Substitutions in an antibody Fv modelled against NapD

The target is the chaperone NapD from Aeromonadaceae: MTEHEWHVASLVVYCRPEHMQAAMDAITRLEGVEVPVSSDQGKLVVAIEGPSKRGVVDAIDRIALLDGILSTTLIYHEFAELEAGEEQQ

The starting design is an Fv with a heavy chain (HC) and a light chain (LC): VH: QVQLVQSGAEVKKPGSSVKVSCKASGYTSIHNEISWVRQAPGQGLEYLGYIAPGLDITNYNEKFKGRVTITADKSTSTAYMELSSLRSEDTAVYYCARGNFITSLKDNTFVWGQGTMVTVSS VL: DVVMTQSPLSLPVTLGQPASISCRSSQSILDTTGNNPLNWFQQRPGQSPRRLIYKASTRSSGVPDRFSGSGSGTDFTLKISRVEAEDVGVYYCMQNPQGRYTFGQGTKLEIK

Co-folded model of the target and the binder:
Amino acid sequence: MTEHEWHVASLVVYCRPEHMQAAMDAITRLEGVEVPVSSDQGKLVVAIEGPSKRGVVDAIDRIALLDGILSTTLIYHEFAELEAGEEQQ
Amino acid sequence: QVQLVQSGAEVKKPGSSVKVSCKASGYTSIHNEISWVRQAPGQGLEYLGYIAPGLDITNYNEKFKGRVTITADKSTSTAYMELSSLRSEDTAVYYCARGNFITSLKDNTFVWGQGTMVTVSS
Amino acid sequence: DVVMTQSPLSLPVTLGQPASISCRSSQSILDTTGNNPLNWFQQRPGQSPRRLIYKASTRSSGVPDRFSGSGSGTDFTLKISRVEAEDVGVYYCMQNPQGRYTFGQGTKLEIK
């Protein structure tokens, strides 16, 4: 099975403010995951990239289970098929 | 084509406040952020804070927390930065800048406003 | 917090010669998506800054190909292959953990 895709997703995450730094640290250790913007009131955006939809969904599920996470809401999901010879960054 | 137009220069007394506006024209996205950066005469660039208006997220440089308030009016595509309790050290050119915080998207424009000179003198 | 350190702070260059500016972060900025969120800005005298490079090595639209960026982790470089008169100005590197900008001190490029 060859999946020549690249997925980019973003989600809004609410967490308890007292857990927020620990949550962001744990989120950014996940493969293909970053936190590009955040507030000090427990609202943040998580960006996820990866070669498959399953990987994106798995990352969302792992984030939702972190201590202090109250909710996750997907706000954007894009994917594209990669042509032979294309590089993924 | 995106353009940011800022309000005009201001002369303020110590202890007062200033509110600078930054109006965006052109395409907008839920992933846009508006950042505020200042530059004292002959000095480098110093970050104040940002707002992601589509998601209502604000963040402030701790140095300025308590003195700076950043807001946006989505209906006019205008962001605002208000700095209170002004001192002579706050004399600077204040810039807004617009970027896209999801940088893996195909087109990722980043533009600066023209700057607003704020002079604080007694 | 992450500190961005540029060198040199003053860079006199002969017209038509190459120029190289270094930016070093106090911690690695390579993220788990494989990107370095490192930007280079140019500020010509009396003007607003403009972005030259993002993601360490990607040129912004409309930036001449004589500008190139390289590096990963902690050490980054902006190169100008042949300096032109219009390149006079101050160059800043910047990274943005969680959207908070951290600028280098700036490098003033002058034609000698």

All structures and binding effects here are computed, and none is measured. Numbering runs sequentially along each chain rather than by an antibody scheme.

The HC sits across the target's strands and an adjoining loop. HC Y50, I57 and F101 gather around target V37, HC L55 rests on target I75, and HC H31 and L105 meet target Y76. The LC covers a neighboring loop and helix, with LC T32 hydrogen bonding to the loop backbone and LC Q98 against target M24. LC D31 lies near target E34.

Round 1 combines HC H31V in CDR-H1 with HC I57Q in CDR-H2, and the calculation strongly disfavors the pair. In the starting design, the histidine hydrogen bonds to target S10 and leans on Y76, while the isoleucine lies against target V37, S38, S39, K43 and L44. The variant cannot be placed reliably, so its contacts are unknown. Either removing a hydrogen-bonding ring or making a packing residue polar could be responsible. The starting design remains the current lead.

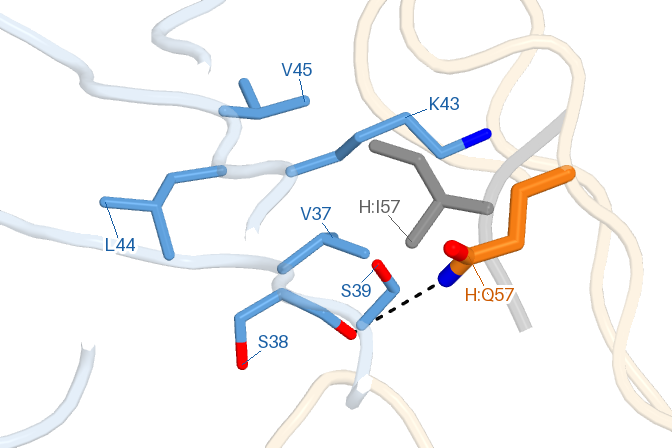
HC I57Q with target V37, S38, S39, K43, L44 and V45, showing the old side chain in gray, the new one in orange and target residues in blue. Throughout, dashed lines are the polar contacts of just the one model drawn; a bond that most other predictions lack is treated as absent in the text.

Round 2 makes LC P97F in CDR-L3, and the modelled interface improves. Neither side chain holds a consistent target contact. Nearby, LC Q98 gains packing against target T28, and the backbone hydrogen bond of LC G99 moves from target P36 to V35. Replacing the rigid proline may let the loop settle differently. This variant becomes the current lead.

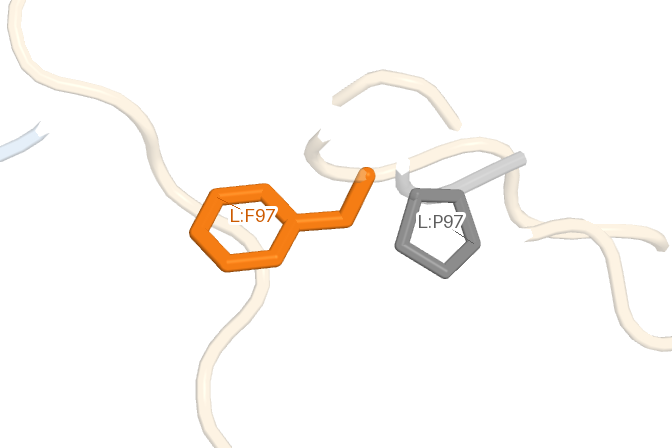
LC P97F, with no target residue near enough to be drawn.

In round 3, HC L105Y in CDR-H3 is predicted to be deleterious. Leucine rests against target Y76, whereas tyrosine finds no stable partner, and HC I57 and LC T32 also lose some packing. The longer, flatter side chain probably fits this spot less well. Leucine stays.

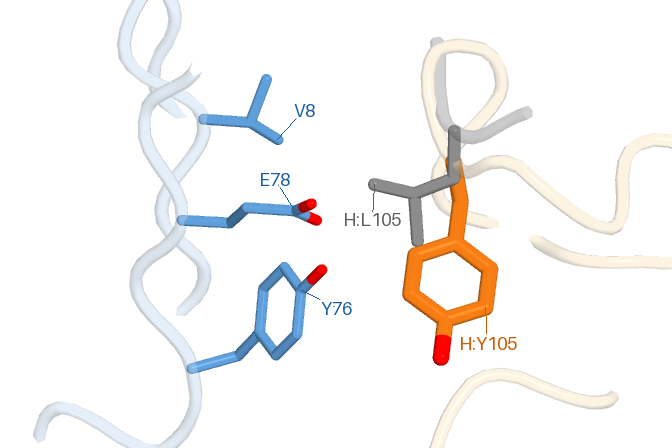
HC L105Y with target V8, Y76 and E78.

Round 4 introduces HC Y50D in CDR-H2, giving a variant much less likely to bind, by the model. Tyrosine covers target V37 and hydrogen bonds to the backbone of target S38, and aspartate does neither. A short, charged side chain seems ill suited to a site that offers both a nonpolar surface and a more distant polar partner. The substitution is dropped.

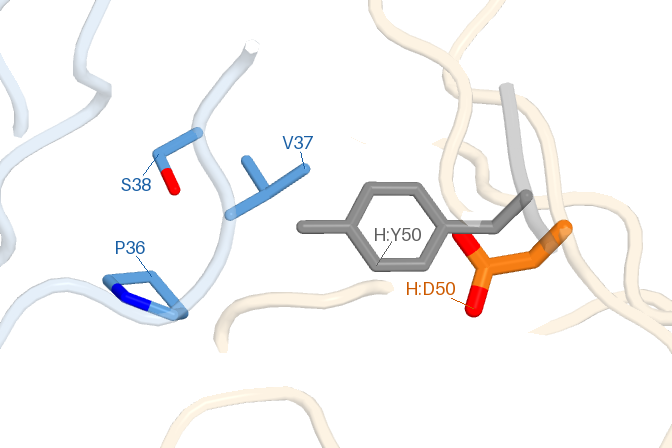
HC Y50D with target P36, V37 and S38.

Round 5 tests HC T58I in CDR-H2, which is predicted to be neutral. Threonine only grazes target S38 and S39, and isoleucine just brushes these and D40. The position appears too peripheral for extra hydrophobicity to matter. The current lead is unchanged.

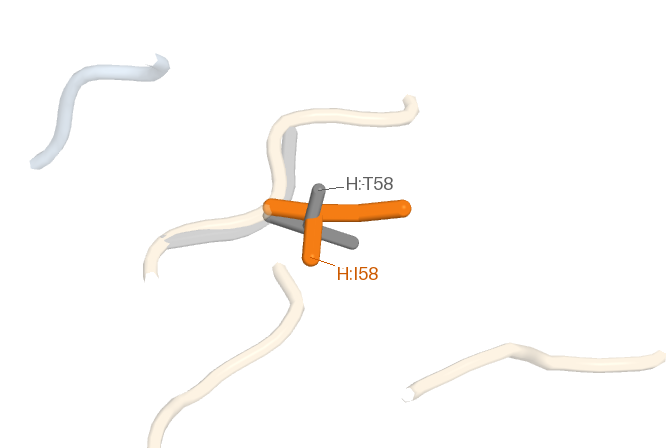
HC T58I, with no target residue close enough to show.

Round 6 pairs HC H31T with HC S104K in CDR-H3, and the modelled interface deteriorates sharply. Threonine loses the histidine's contacts with target S10 and Y76. Lysine replaces the serine's hydrogen bond to target E49 with a salt bridge and reaches target V8, but the pose shifts and HC I57 loses part of its packing. A new charge pair does not guarantee a better interface. Both variants lacking HC H31 fare badly, which suggests that it matters, though neither isolates it. Neither substitution is kept.

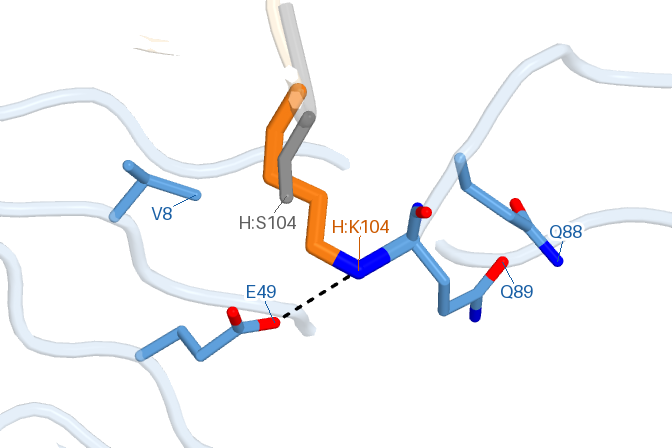
HC S104K with target V8, E49, Q88 and Q89.

In round 7, HC E33L in CDR-H1 is expected to help. Both side chains make only glancing contact with target V37, so direct packing does not explain the gain. Removing a charge from beside this hydrophobic residue may lower the cost of excluding water. Elsewhere, HC L55 picks up target V12 and LC Q98 hydrogen bonds to target Q21, while HC I57 gives up some packing. The substitution joins LC P97F in the current lead.

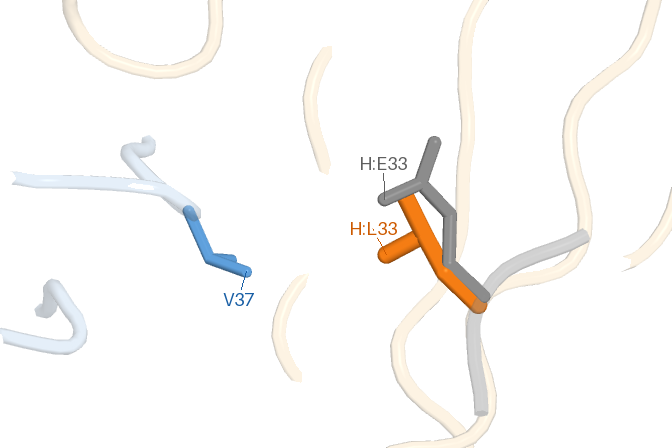
HC E33L with target V37.

Round 8 makes LC T32M in CDR-L1, and the calculation shows no clear preference. Threonine lies along target R29, L30 and E31 and hydrogen bonds to the backbone of target L30, G32 and V33. Methionine keeps the R29 contact and forms a backbone hydrogen bond with target T28, while LC T33 gains packing against target E31. The two arrangements may roughly balance. Threonine is retained.

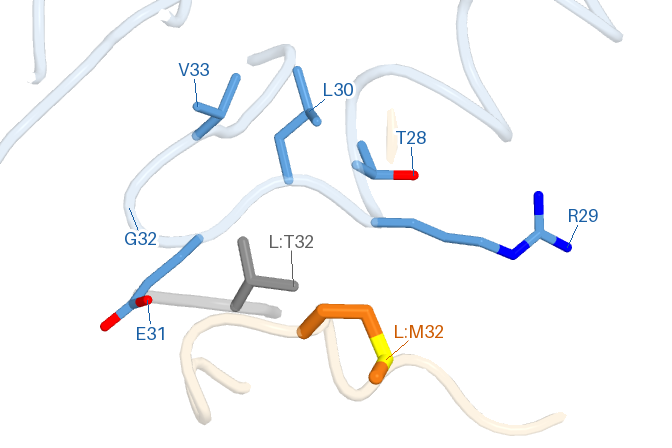
LC T32M with target T28 through V33.

Round 9 tries HC I57T, which is expected to hurt. Threonine keeps the isoleucine's contacts with target V37 and K43 and even adds a hydrogen bond to K43. Its smaller nonpolar surface probably covers this patch less effectively, a reading consistent with the glutamine variant in round 1. Isoleucine stays.

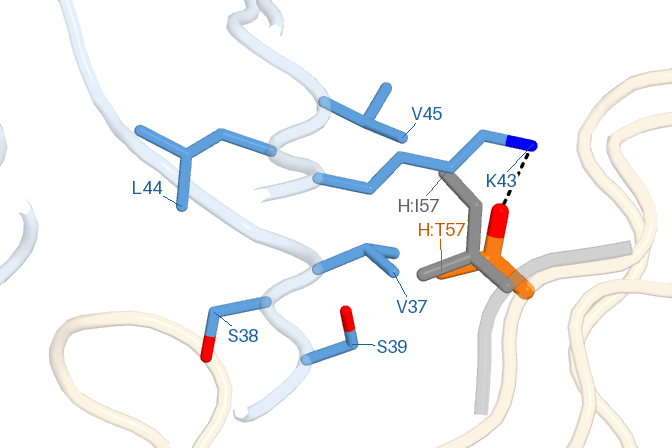
HC I57T with target V37, S38, S39, K43, L44 and V45.

With HC L55D in CDR-H2, round 10 yields a design less likely to bind, by the model. Aspartate preserves the contact with target V12 and the backbone hydrogen bond to target K43, but loses target I75. Placing a carboxylate against these nonpolar strand residues is the likely cost. The substitution is set aside.

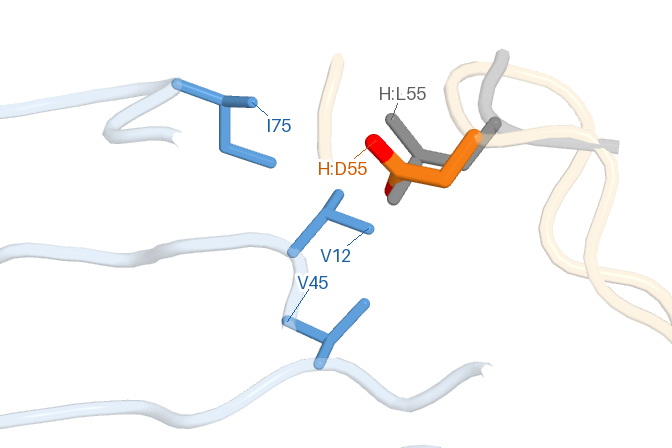
HC L55D with target V12, V45 and I75.

Round 11 introduces LC Q98Y in CDR-L3, predicted to be strongly deleterious. Glutamine hydrogen bonds to Q21, D25 and T28 of the target helix and rests on target M24. Tyrosine still bonds to D25 and T28 and packs against them, but loses Q21 and M24. HC L105 also comes away from target Y76. The slimmer, more flexible amide seems a better match for this helix face, and it is retained.

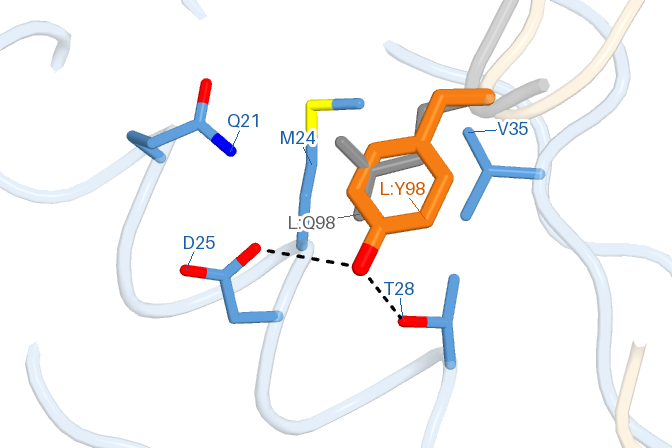
LC Q98Y with target Q21, M24, D25, T28 and V35.

In round 12, HC I102L in CDR-H3 leaves predicted binding about the same. Isoleucine skims target V8, S10, P36 and A47, while leucine settles against S10 and A47. The closer packing brings no evident benefit, and the contacts do not show why. The current lead stands.

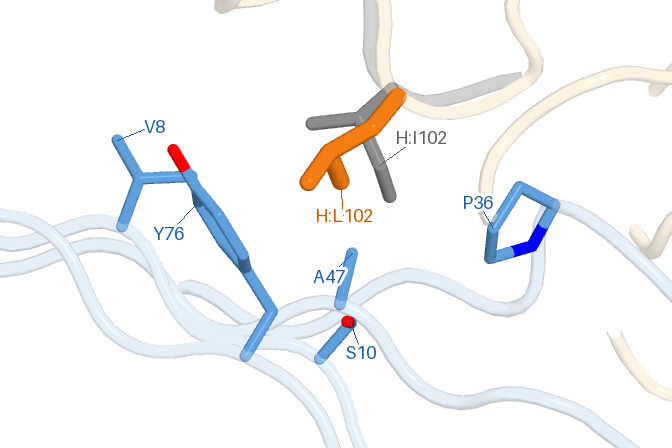
HC I102L with target V8, S10, P36, A47 and Y76.

Round 13 repeats HC T58I, now alongside HC E33L, and the prediction is again neutral. Both side chains remain at the fringe of target S38 and S39, and a faint contact with target Q41 disappears. This supports a peripheral role, and the substitution is not carried forward.

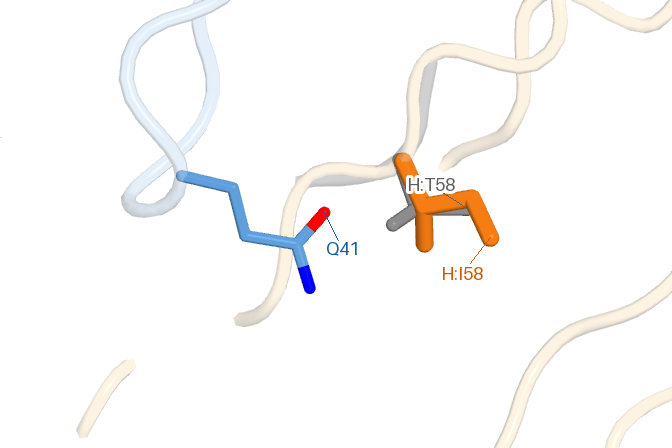
HC T58I with target Q41.

Round 14 combines LC D31Y and LC T33Q in CDR-L1, and the pair is favored by the calculation. The aspartate sits close to the like charge of target E34, whereas tyrosine packs against target T28 and E34 and hydrogen bonds to the backbone of target V35. Glutamine keeps the threonine's contact with target G32, loses V33 and bonds to the backbone of target E49. LC N35 now also hydrogen bonds to target E34. Relief of charge repulsion plausibly contributes, but the effects of the two substitutions cannot be separated. Both enter the current lead.

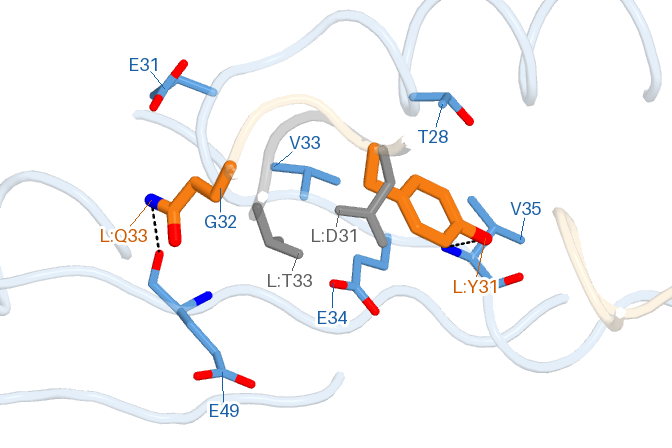
LC D31Y and LC T33Q with target T28, E31 through V35, and E49.

Round 15 makes HC Y50L together with LC Y31N, and the modelled interface deteriorates greatly. Each tyrosine supplies packing and a hydrogen bond to the target backbone. In their place, leucine scarcely reaches target V37 and asparagine only brushes target E34, which also loses its contacts with LC N35. Shorter side chains apparently cannot fill these dual roles, although the share of each substitution is unknown. Both tyrosines stay.

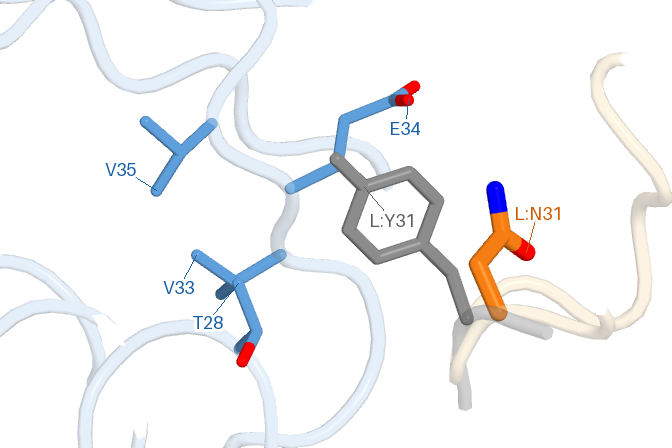
LC Y31N with target T28, V33, E34 and V35.

The best design overall comes from round 14 and carries HC E33L with LC D31Y, T33Q and P97F. Its interface is confidently modelled, and it is predicted to be much more likely to bind than the starting design.

Its sequence is: VH: QVQLVQSGAEVKKPGSSVKVSCKASGYTSIHNLISWVRQAPGQGLEYLGYIAPGLDITNYNEKFKGRVTITADKSTSTAYMELSSLRSEDTAVYYCARGNFITSLKDNTFVWGQGTMVTVSS VL: DVVMTQSPLSLPVTLGQPASISCRSSQSILYTQGNNPLNWFQQRPGQSPRRLIYKASTRSSGVPDRFSGSGSGTDFTLKISRVEAEDVGVYYCMQNFQGRYTFGQGTKLEIK

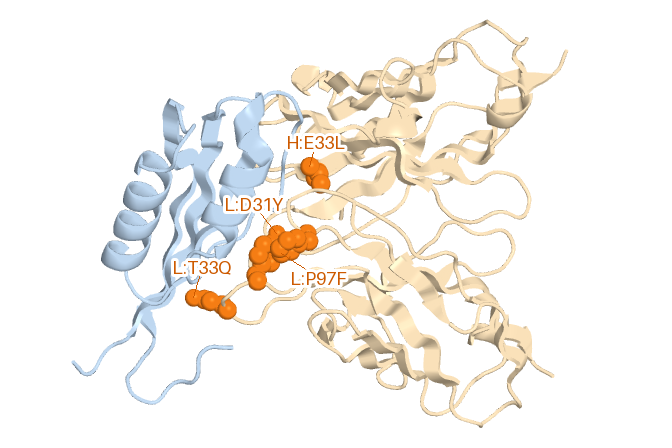
The final complex, with the target in pale blue, the binder in pale orange and side chains that differ from the start as orange spheres.

Against this target, the predictions favor nonpolar cover over target V37 and the nearby strands. That means isoleucine at HC 57, leucine at HC 55 and HC 105, and leucine over glutamate at HC 33. HC F101 shares this surface but is untested. Tyrosine is preferred at HC 50, where it both packs and hydrogen bonds. At the target helix, the model prefers glutamine at LC 98, preceded by phenylalanine rather than proline. Histidine at HC 31, tyrosine at LC 31 and glutamine at LC 33 are also supported, though only by paired substitutions. HC 58, HC 102 and LC 32 tolerate the replacements tried.

The predictions argue against acidic residues beside the hydrophobic patch and probably beside target E34, against tyrosine at HC 105 or LC 98, and against giving up established packing for an extra hydrogen bond or salt bridge.